Designing a nanobody against an L,D-transpeptidase domain protein

The target was a protein from Pseudomonadota containing an L,D-transpeptidase catalytic domain.

Target sequence: MIAATDKREGDGRSPAGRWPIRYVFYRPDRVAPPQTALKLVPLSPDDGWSDDPAAPDYNTHVKLPYVPSHEKLWRDDHVYDVIVVLGHNDDPPVPGMGSAIFFHLARPDYSGTEGCVAVAISDMLEFLREAQPGDEVEIR

Starting nanobody: QVQLVESGGALVQPGGSLRLSCAASGFTVRERFMRWYRQAPGKEREWVAGMLAIVGFTSYEDSVKGRFTISRDDARNTVYLQMNSLKPEDTAVYYCNVNIGREYWGQGTQVTVSS

Predicted structure:
Amino acid sequence: MIAATDKREGDGRSPAGRWPIRYVFYRPDRVAPPQTALKLVPLSPDDGWSDDPAAPDYNTHVKLPYVPSHEKLWRDDHVYDVIVVLGHNDDPPVPGMGSAIFFHLARPDYSGTEGCVAVAISDMLEFLREAQPGDEVEIR
Amino acid sequence: QVQLVESGGALVQPGGSLRLSCAASGFTVRERFMRWYRQAPGKEREWVAGMLAIVGFTSYEDSVKGRFTISRDDARNTVYLQMNSLKPEDTAVYYCNVNIGREYWGQGTQVTVSS
């Protein structure tokens, strides 16, 4: 169900709305495979996400090395130990309409965080146990 | 200190409605996965509903879908369970639950559905 906030998504407004869950990345060196009905993709050091609007594979999972602009998903901190990929501007991506929205872990010092897309690992794992393909996440 | 206090349990007729409350302290309900469980006499405690409010997620056990609604009031730091179309099999002690390093439970509130 798409709420009234979905109307603002096409106006260049970035993260507000309800977004379908696509799949889940996790750090197999840090986290046991989560119990979930969602598609799991283990991360490796060569995983990235294209955020270059000029790239033909803009707003998709890419392998490193990758020449266009991108985000590295294998981080030294723990915020990407589990990532829920949300379906924002991905079918197909439109240059300039914004890149992926990730629902991921909060920093240890920021429990109860400022961002609506971050939670503690225990809450993430409980969410993953209950979430089903086709479920949505609301970003405000 | 984490504390959960349930209230609102009552005797109600089949087909009736009831709203349970779970007042929380020591953490913010919006940021945690909040759950309702119930335990009928002689039975195992069973999960009923869950909510991770910060991402607008709710989930329900099949037998209560469409009848029960989990919600919250952030200003009061309180979680609710709205129970409609109550049936005798809904008779149980209802518990609120959160996992913050360990499981925390309230003392429970008795719901009895009987004519």

The site combined a target helix, bearing S122, D123, E126, F127 and E130, with strand residues including F103, V119, V137 and E138. It thus offered acidic side chains beside a hydrophobic patch. Numbering runs sequentially along each chain and follows no antibody scheme. All structures here were computed, so every effect on binding is a prediction rather than a measurement.

In the starting binder's CDR1, R32 and R35 formed salt bridges with target D123 and E126, respectively, while F33 lay against the helix. From CDR2, L52, V55 and F57 met the hydrophobic patch. Each step mutated the best design so far, called the parent.

Step 1. With R32I + L52R, predicted affinity was much lower. In the parent, binder R32 paired with target D123, and binder L52 rested against target V119 and F127. The variant could not be placed reliably, so its contacts were unknown. Removing a salt bridge and pushing a charge into a nonpolar patch could each have been costly, and the pair was discarded.

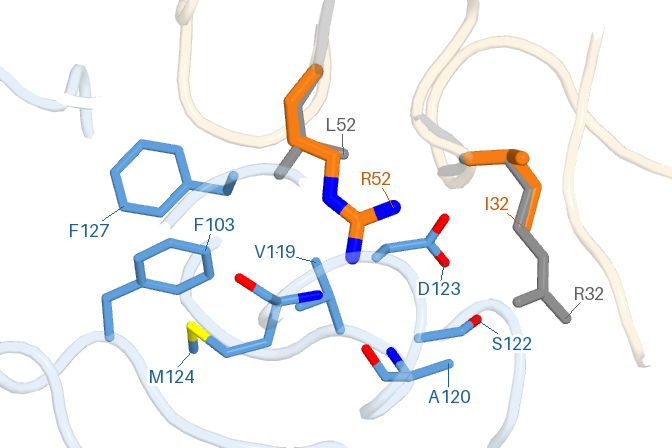
R32I + L52R overlaid on the parent's pose near target V119, D123 and F127, with old side chains in gray, new ones in orange and target residues in blue. Here and below, any dashes link polar atoms that lie close in one sampled model; the text follows the consensus of the predictions, so the two can differ.

Step 2. R35H + N99Y was expected to enhance affinity, and the variant became the parent. Binder R35 had paired with target E126 but also sat near the positive target R129. Histidine hydrogen-bonded to E126 without that like-charge encounter. In CDR3, N99 had only grazed the helix, whereas Y99 lay against target S122. Relieved repulsion, added packing or both may have outweighed the loss of the salt bridge and of a contact between binder W47 and target E130.

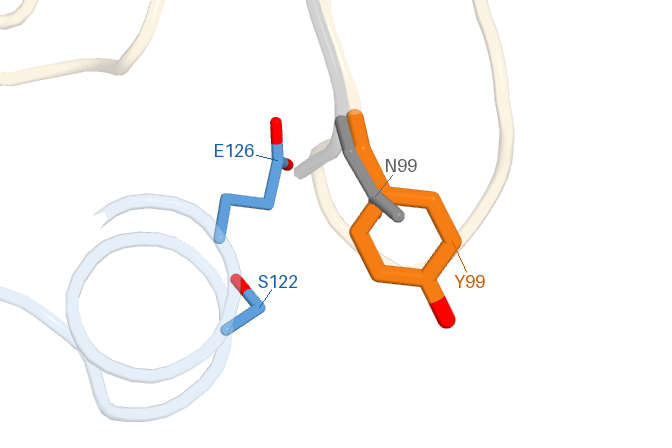
N99Y beside target S122 and E126.

Step 3. Predicted binding was far weaker after R32G + L52I. The parent's R32 now hydrogen-bonded to target S122 as well as pairing with D123, and glycine has no side chain to do either. Isoleucine kept position 52 hydrophobic but moved its branch closer to the backbone. No dependable model of the complex emerged, and the two effects could not be separated.

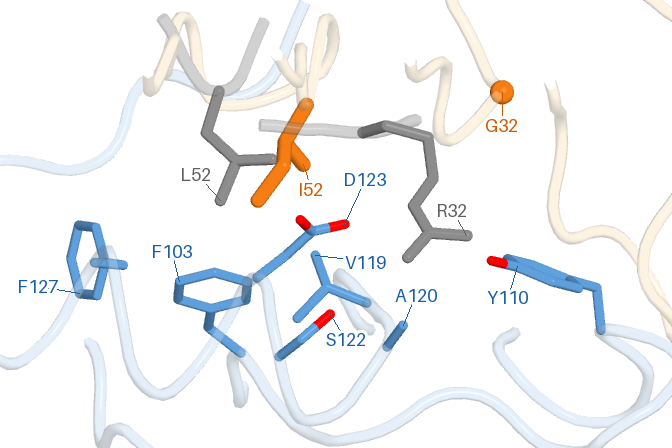
R32G + L52I with target V119, S122, D123 and F127.

Step 4. Y99F left predicted affinity essentially unchanged, so the parent kept its tyrosine. Both rings rested against target S122. Because these side chains differ only by a hydroxyl, that group probably contributed little here.

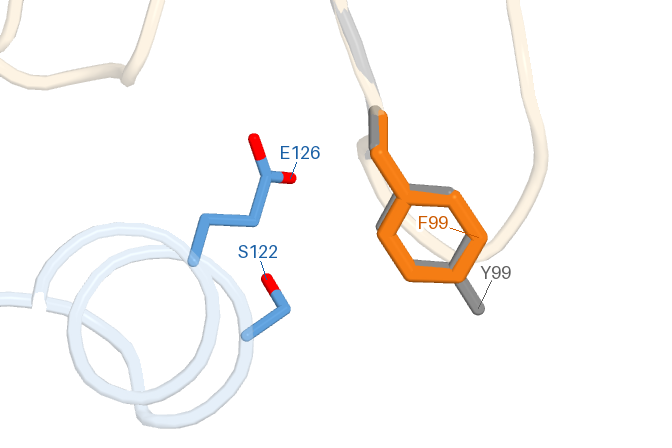
Y99F next to target S122 and E126.

Step 5. For R30Y + Y99N, predicted affinity was lower. Binder R30 had made no persistent contact, and Y30 only brushed target R140. Restoring N99 exchanged the ring's contact with target S122 for glancing contacts along the helix. This fitted a useful role for an aromatic residue at position 99, although R30Y may have shared in the loss.

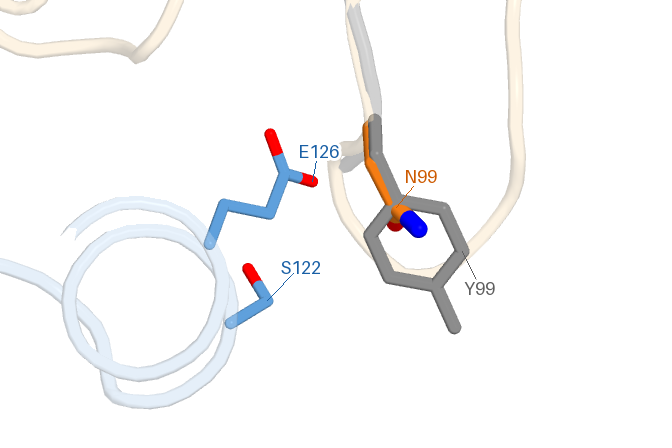
Y99N near target S122 and E126.

Step 6. F33K was expected to reduce affinity sharply. Lysine kept the backbone hydrogen bond to target D123 and gained salt bridges with target E126 and E130, but gave up the contact with target F127. Elsewhere, binder R32 stopped nestling against D123, and binder R72 approached the like-charged target R140. The new charge pairs apparently could not make up for the lost packing, perhaps because charged groups must shed water to enter an interface.

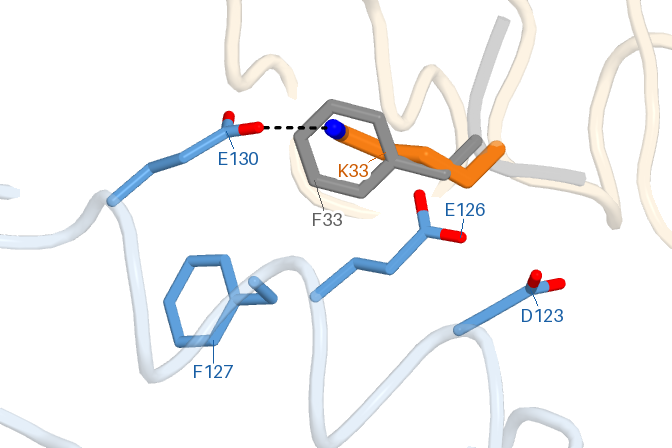
F33K among target D123, E126, F127 and E130.

Step 7. R32F made predicted binding much weaker. The ring found target Y110, but arginine's salt bridge and packing with target D123 disappeared, as did its hydrogen bond to target S122. As a single mutation, this suggested that pairing with the acidic helix was worth more here than an aromatic contact.

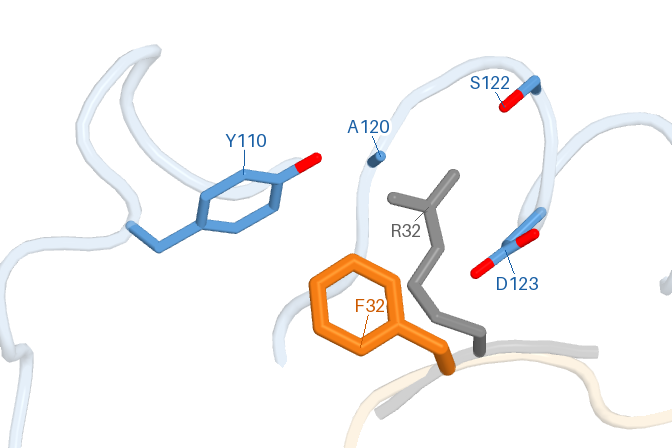
R32F with target Y110, S122 and D123.

Step 8. After L52F, predicted affinity was lower. Phenylalanine retained leucine's contacts with target V119 and F127 and also reached target D123. Meanwhile, binder R32 lost its hydrogen bond to target S122 and its close fit against D123, and binder F33 lost its backbone hydrogen bond to D123. The larger side chain may have crowded CDR1 out of position.

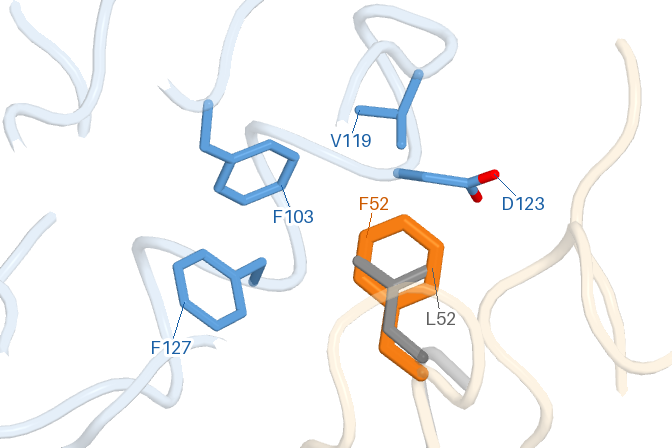
L52F beside target F103, V119, D123 and F127.

Step 9. E31T + L52G was expected to reduce affinity greatly. Binder E31 had only skimmed target Y110, V119 and D123, while L52 had sat against the hydrophobic patch. A cavity left by glycine was a plausible cause, but the variant's placement was uncertain and E31T was not tested alone.

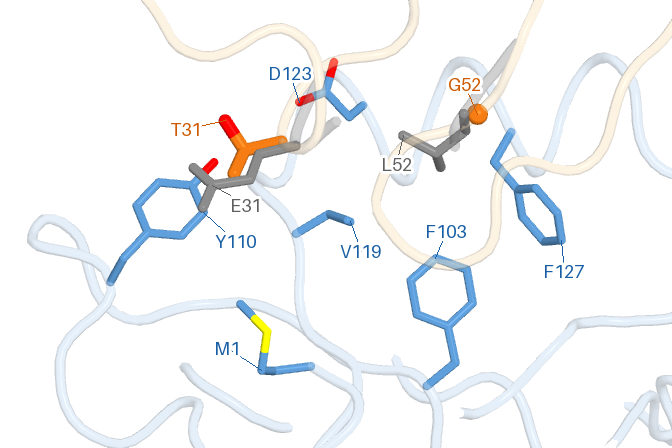
E31T + L52G overlaid on the parent's pose near target Y110, V119, D123 and F127.

Step 10. With V55K, predicted binding was far weaker. Binder V55 had nestled among target F103, F127 and V137, while its backbone hydrogen-bonded to that of target E138. Modeling gave no trustworthy arrangement for the variant. A long, charged side chain probably suited this nonpolar recess poorly and may also have disturbed the backbone pairing.

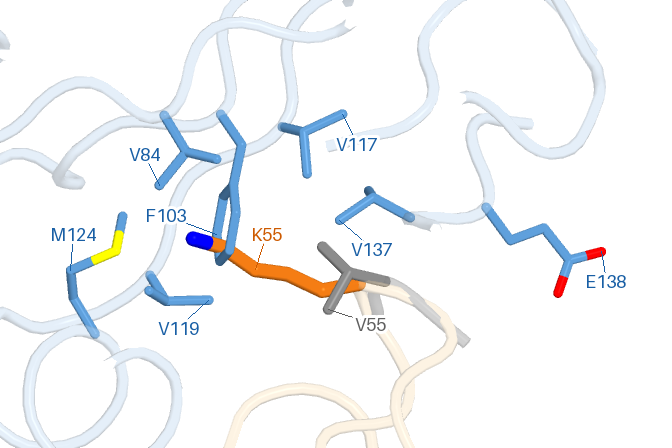
V55K superimposed on the parent's pose, with target F103, V137 and E138.

Step 11. Predicted affinity was much lower for L52I + F57L. In the parent, L52 contacted target V119 and F127, and F57 covered target F127, E130 and A131. Both replacements were hydrophobic, yet the variant had no convincing position on the target. Shape therefore seemed to matter at one or both positions, beyond hydrophobicity alone.

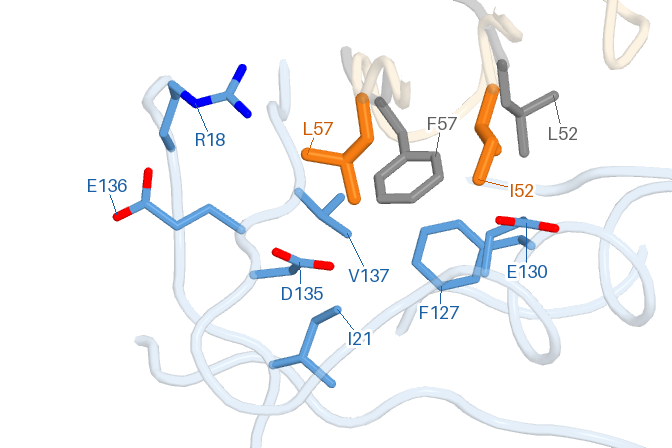
L52I + F57L laid onto the parent's pose near target F127, E130 and V137.

Step 12. S59Y made predicted binding stronger and was carried forward with H35 and Y99. Serine had scarcely reached target E130, whereas tyrosine lay against it and hydrogen-bonded to target E126. Binder H35 also gained packing against E126. Binder R32 kept only its salt bridge with target D123, and binder R72 came near target R140. The longer side chain's reach to both glutamates apparently outweighed these costs.

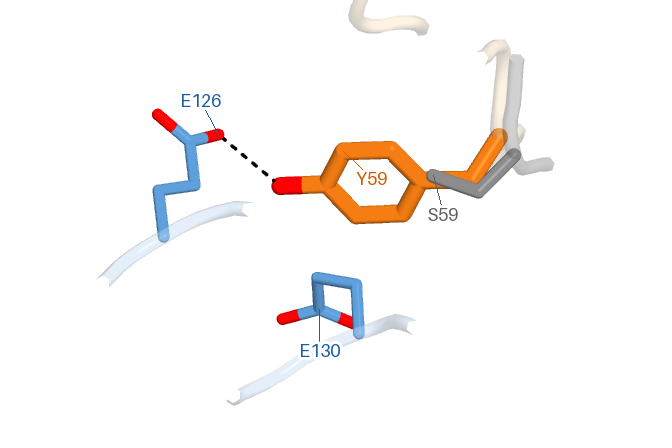
S59Y alongside target E126 and E130.

Step 13. R30D + F57Y gave much lower predicted affinity than the new parent. Binder D30 turned a faint contact with target R140 into a salt bridge. Binder Y57 still met target F127, but left target E130 and A131 to lie against and hydrogen-bond with target D135. The added polar contacts did not explain the decline. Displacement of the ring might have, though neither mutation was isolated.

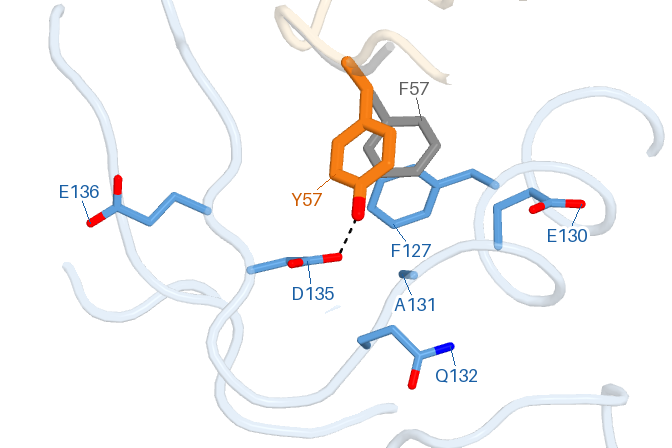
F57Y with target F127, E130, A131 and D135.

Step 14. R32N was expected to reduce affinity steeply. The salt bridge with target D123 had been R32's remaining contact, and the variant could not be positioned with confidence. Asparagine is polar but short and neutral. Together with R32F, this suggested that the position depended on arginine's charge, its reach or both.

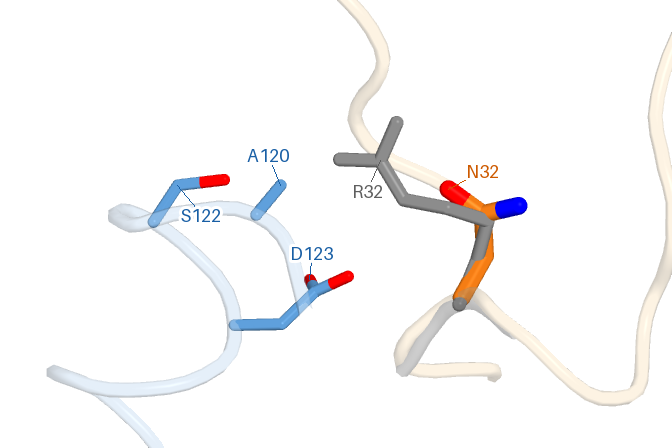
R32N overlaid on the parent's pose beside target A120, S122 and D123.

Step 15. Following F57R + Y99S, predicted binding was much weaker. The pair removed one ring from target F127, E130 and A131 and another from target S122. Although arginine could in principle pair with E130, no reliable complex supported that idea. Lost aromatic packing at either position was a possible explanation.

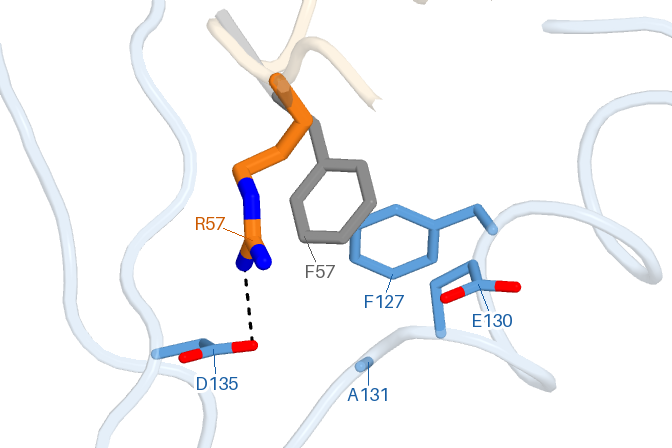
F57R near target F127, E130, A131 and D135.

Step 16. For H35F + F57L, predicted affinity was far lower. Phenylalanine could not supply the hydrogen bond that binder H35 had made to target E126, and leucine offered less surface than F57 had spread over target F127, E130 and A131. The new contacts remained unresolved. Every variant replacing F57 had fared much worse, but each had carried a second mutation.

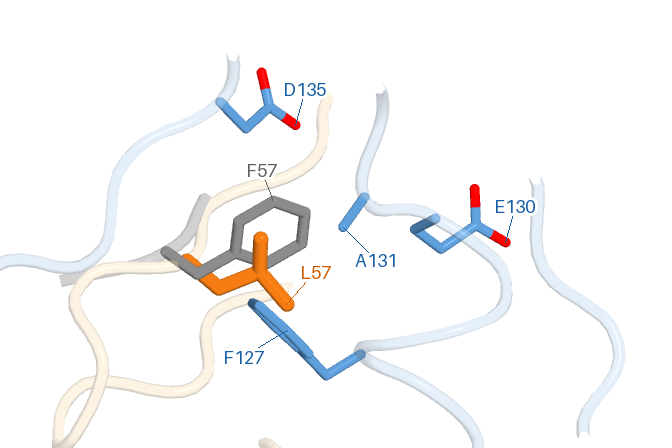
F57L superimposed on the parent's pose, with target F127, E130 and A131.

Step 17. F33H + Y59H was expected to reduce affinity greatly. Binder F33 had rested on target D123, E126 and F127, while binder Y59 had spanned target E126 and E130. Histidine is smaller and more polar than either residue and may have filled these places poorly, but the modeled complex was too uncertain to show how.

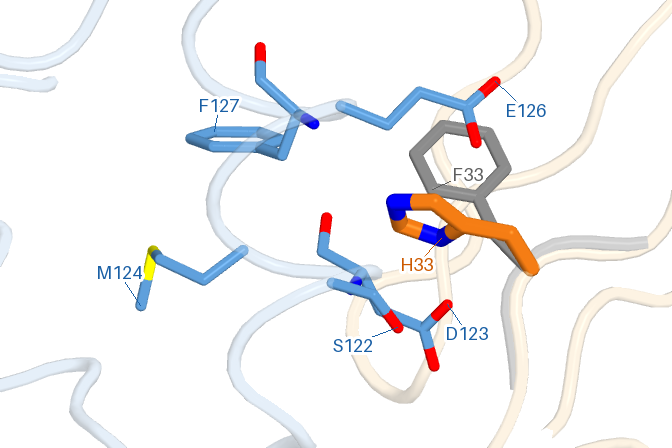
F33H laid onto the parent's pose near target D123, E126 and F127.

The best design overall came from step 12. It carried R35H + S59Y + N99Y, and its predicted affinity was higher than that of the starting nanobody, with a confidently modeled interface.

Final nanobody: QVQLVESGGALVQPGGSLRLSCAASGFTVRERFMHWYRQAPGKEREWVAGMLAIVGFTYYEDSVKGRFTISRDDARNTVYLQMNSLKPEDTAVYYCNVYIGREYWGQGTQVTVSS

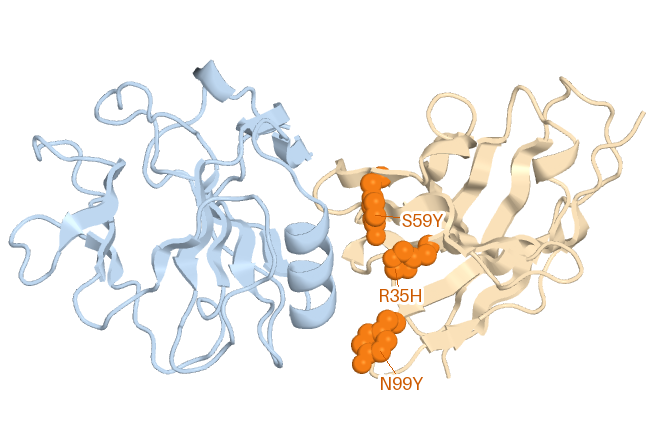
The final complex, with the target in pale blue, the binder in pale orange and the side chains from R35H + S59Y + N99Y as orange spheres.

The predictions favored a closely fitted hydrophobic center: an aromatic F33 against target F127, a medium-sized L52 against target V119, and a compact V55 against target F103, F127 and V137, with its backbone bonded to target E138. Binder F57 completed this center over target F127, E130 and A131, although its evidence came only from paired mutations.

Around the center, they favored partners for the target helix: a long, positive R32 for target D123, and a tyrosine at binder position 59 reaching target E126 and E130. Less direct evidence supported a hydrogen-bonding H35 facing target E126 and a ring at binder position 99, either tyrosine or phenylalanine, against target S122. The predictions argued against lysine at binder positions 33 and 55, extra bulk at 52 and neutral replacements for R32, and against trading the center's packing for additional salt bridges.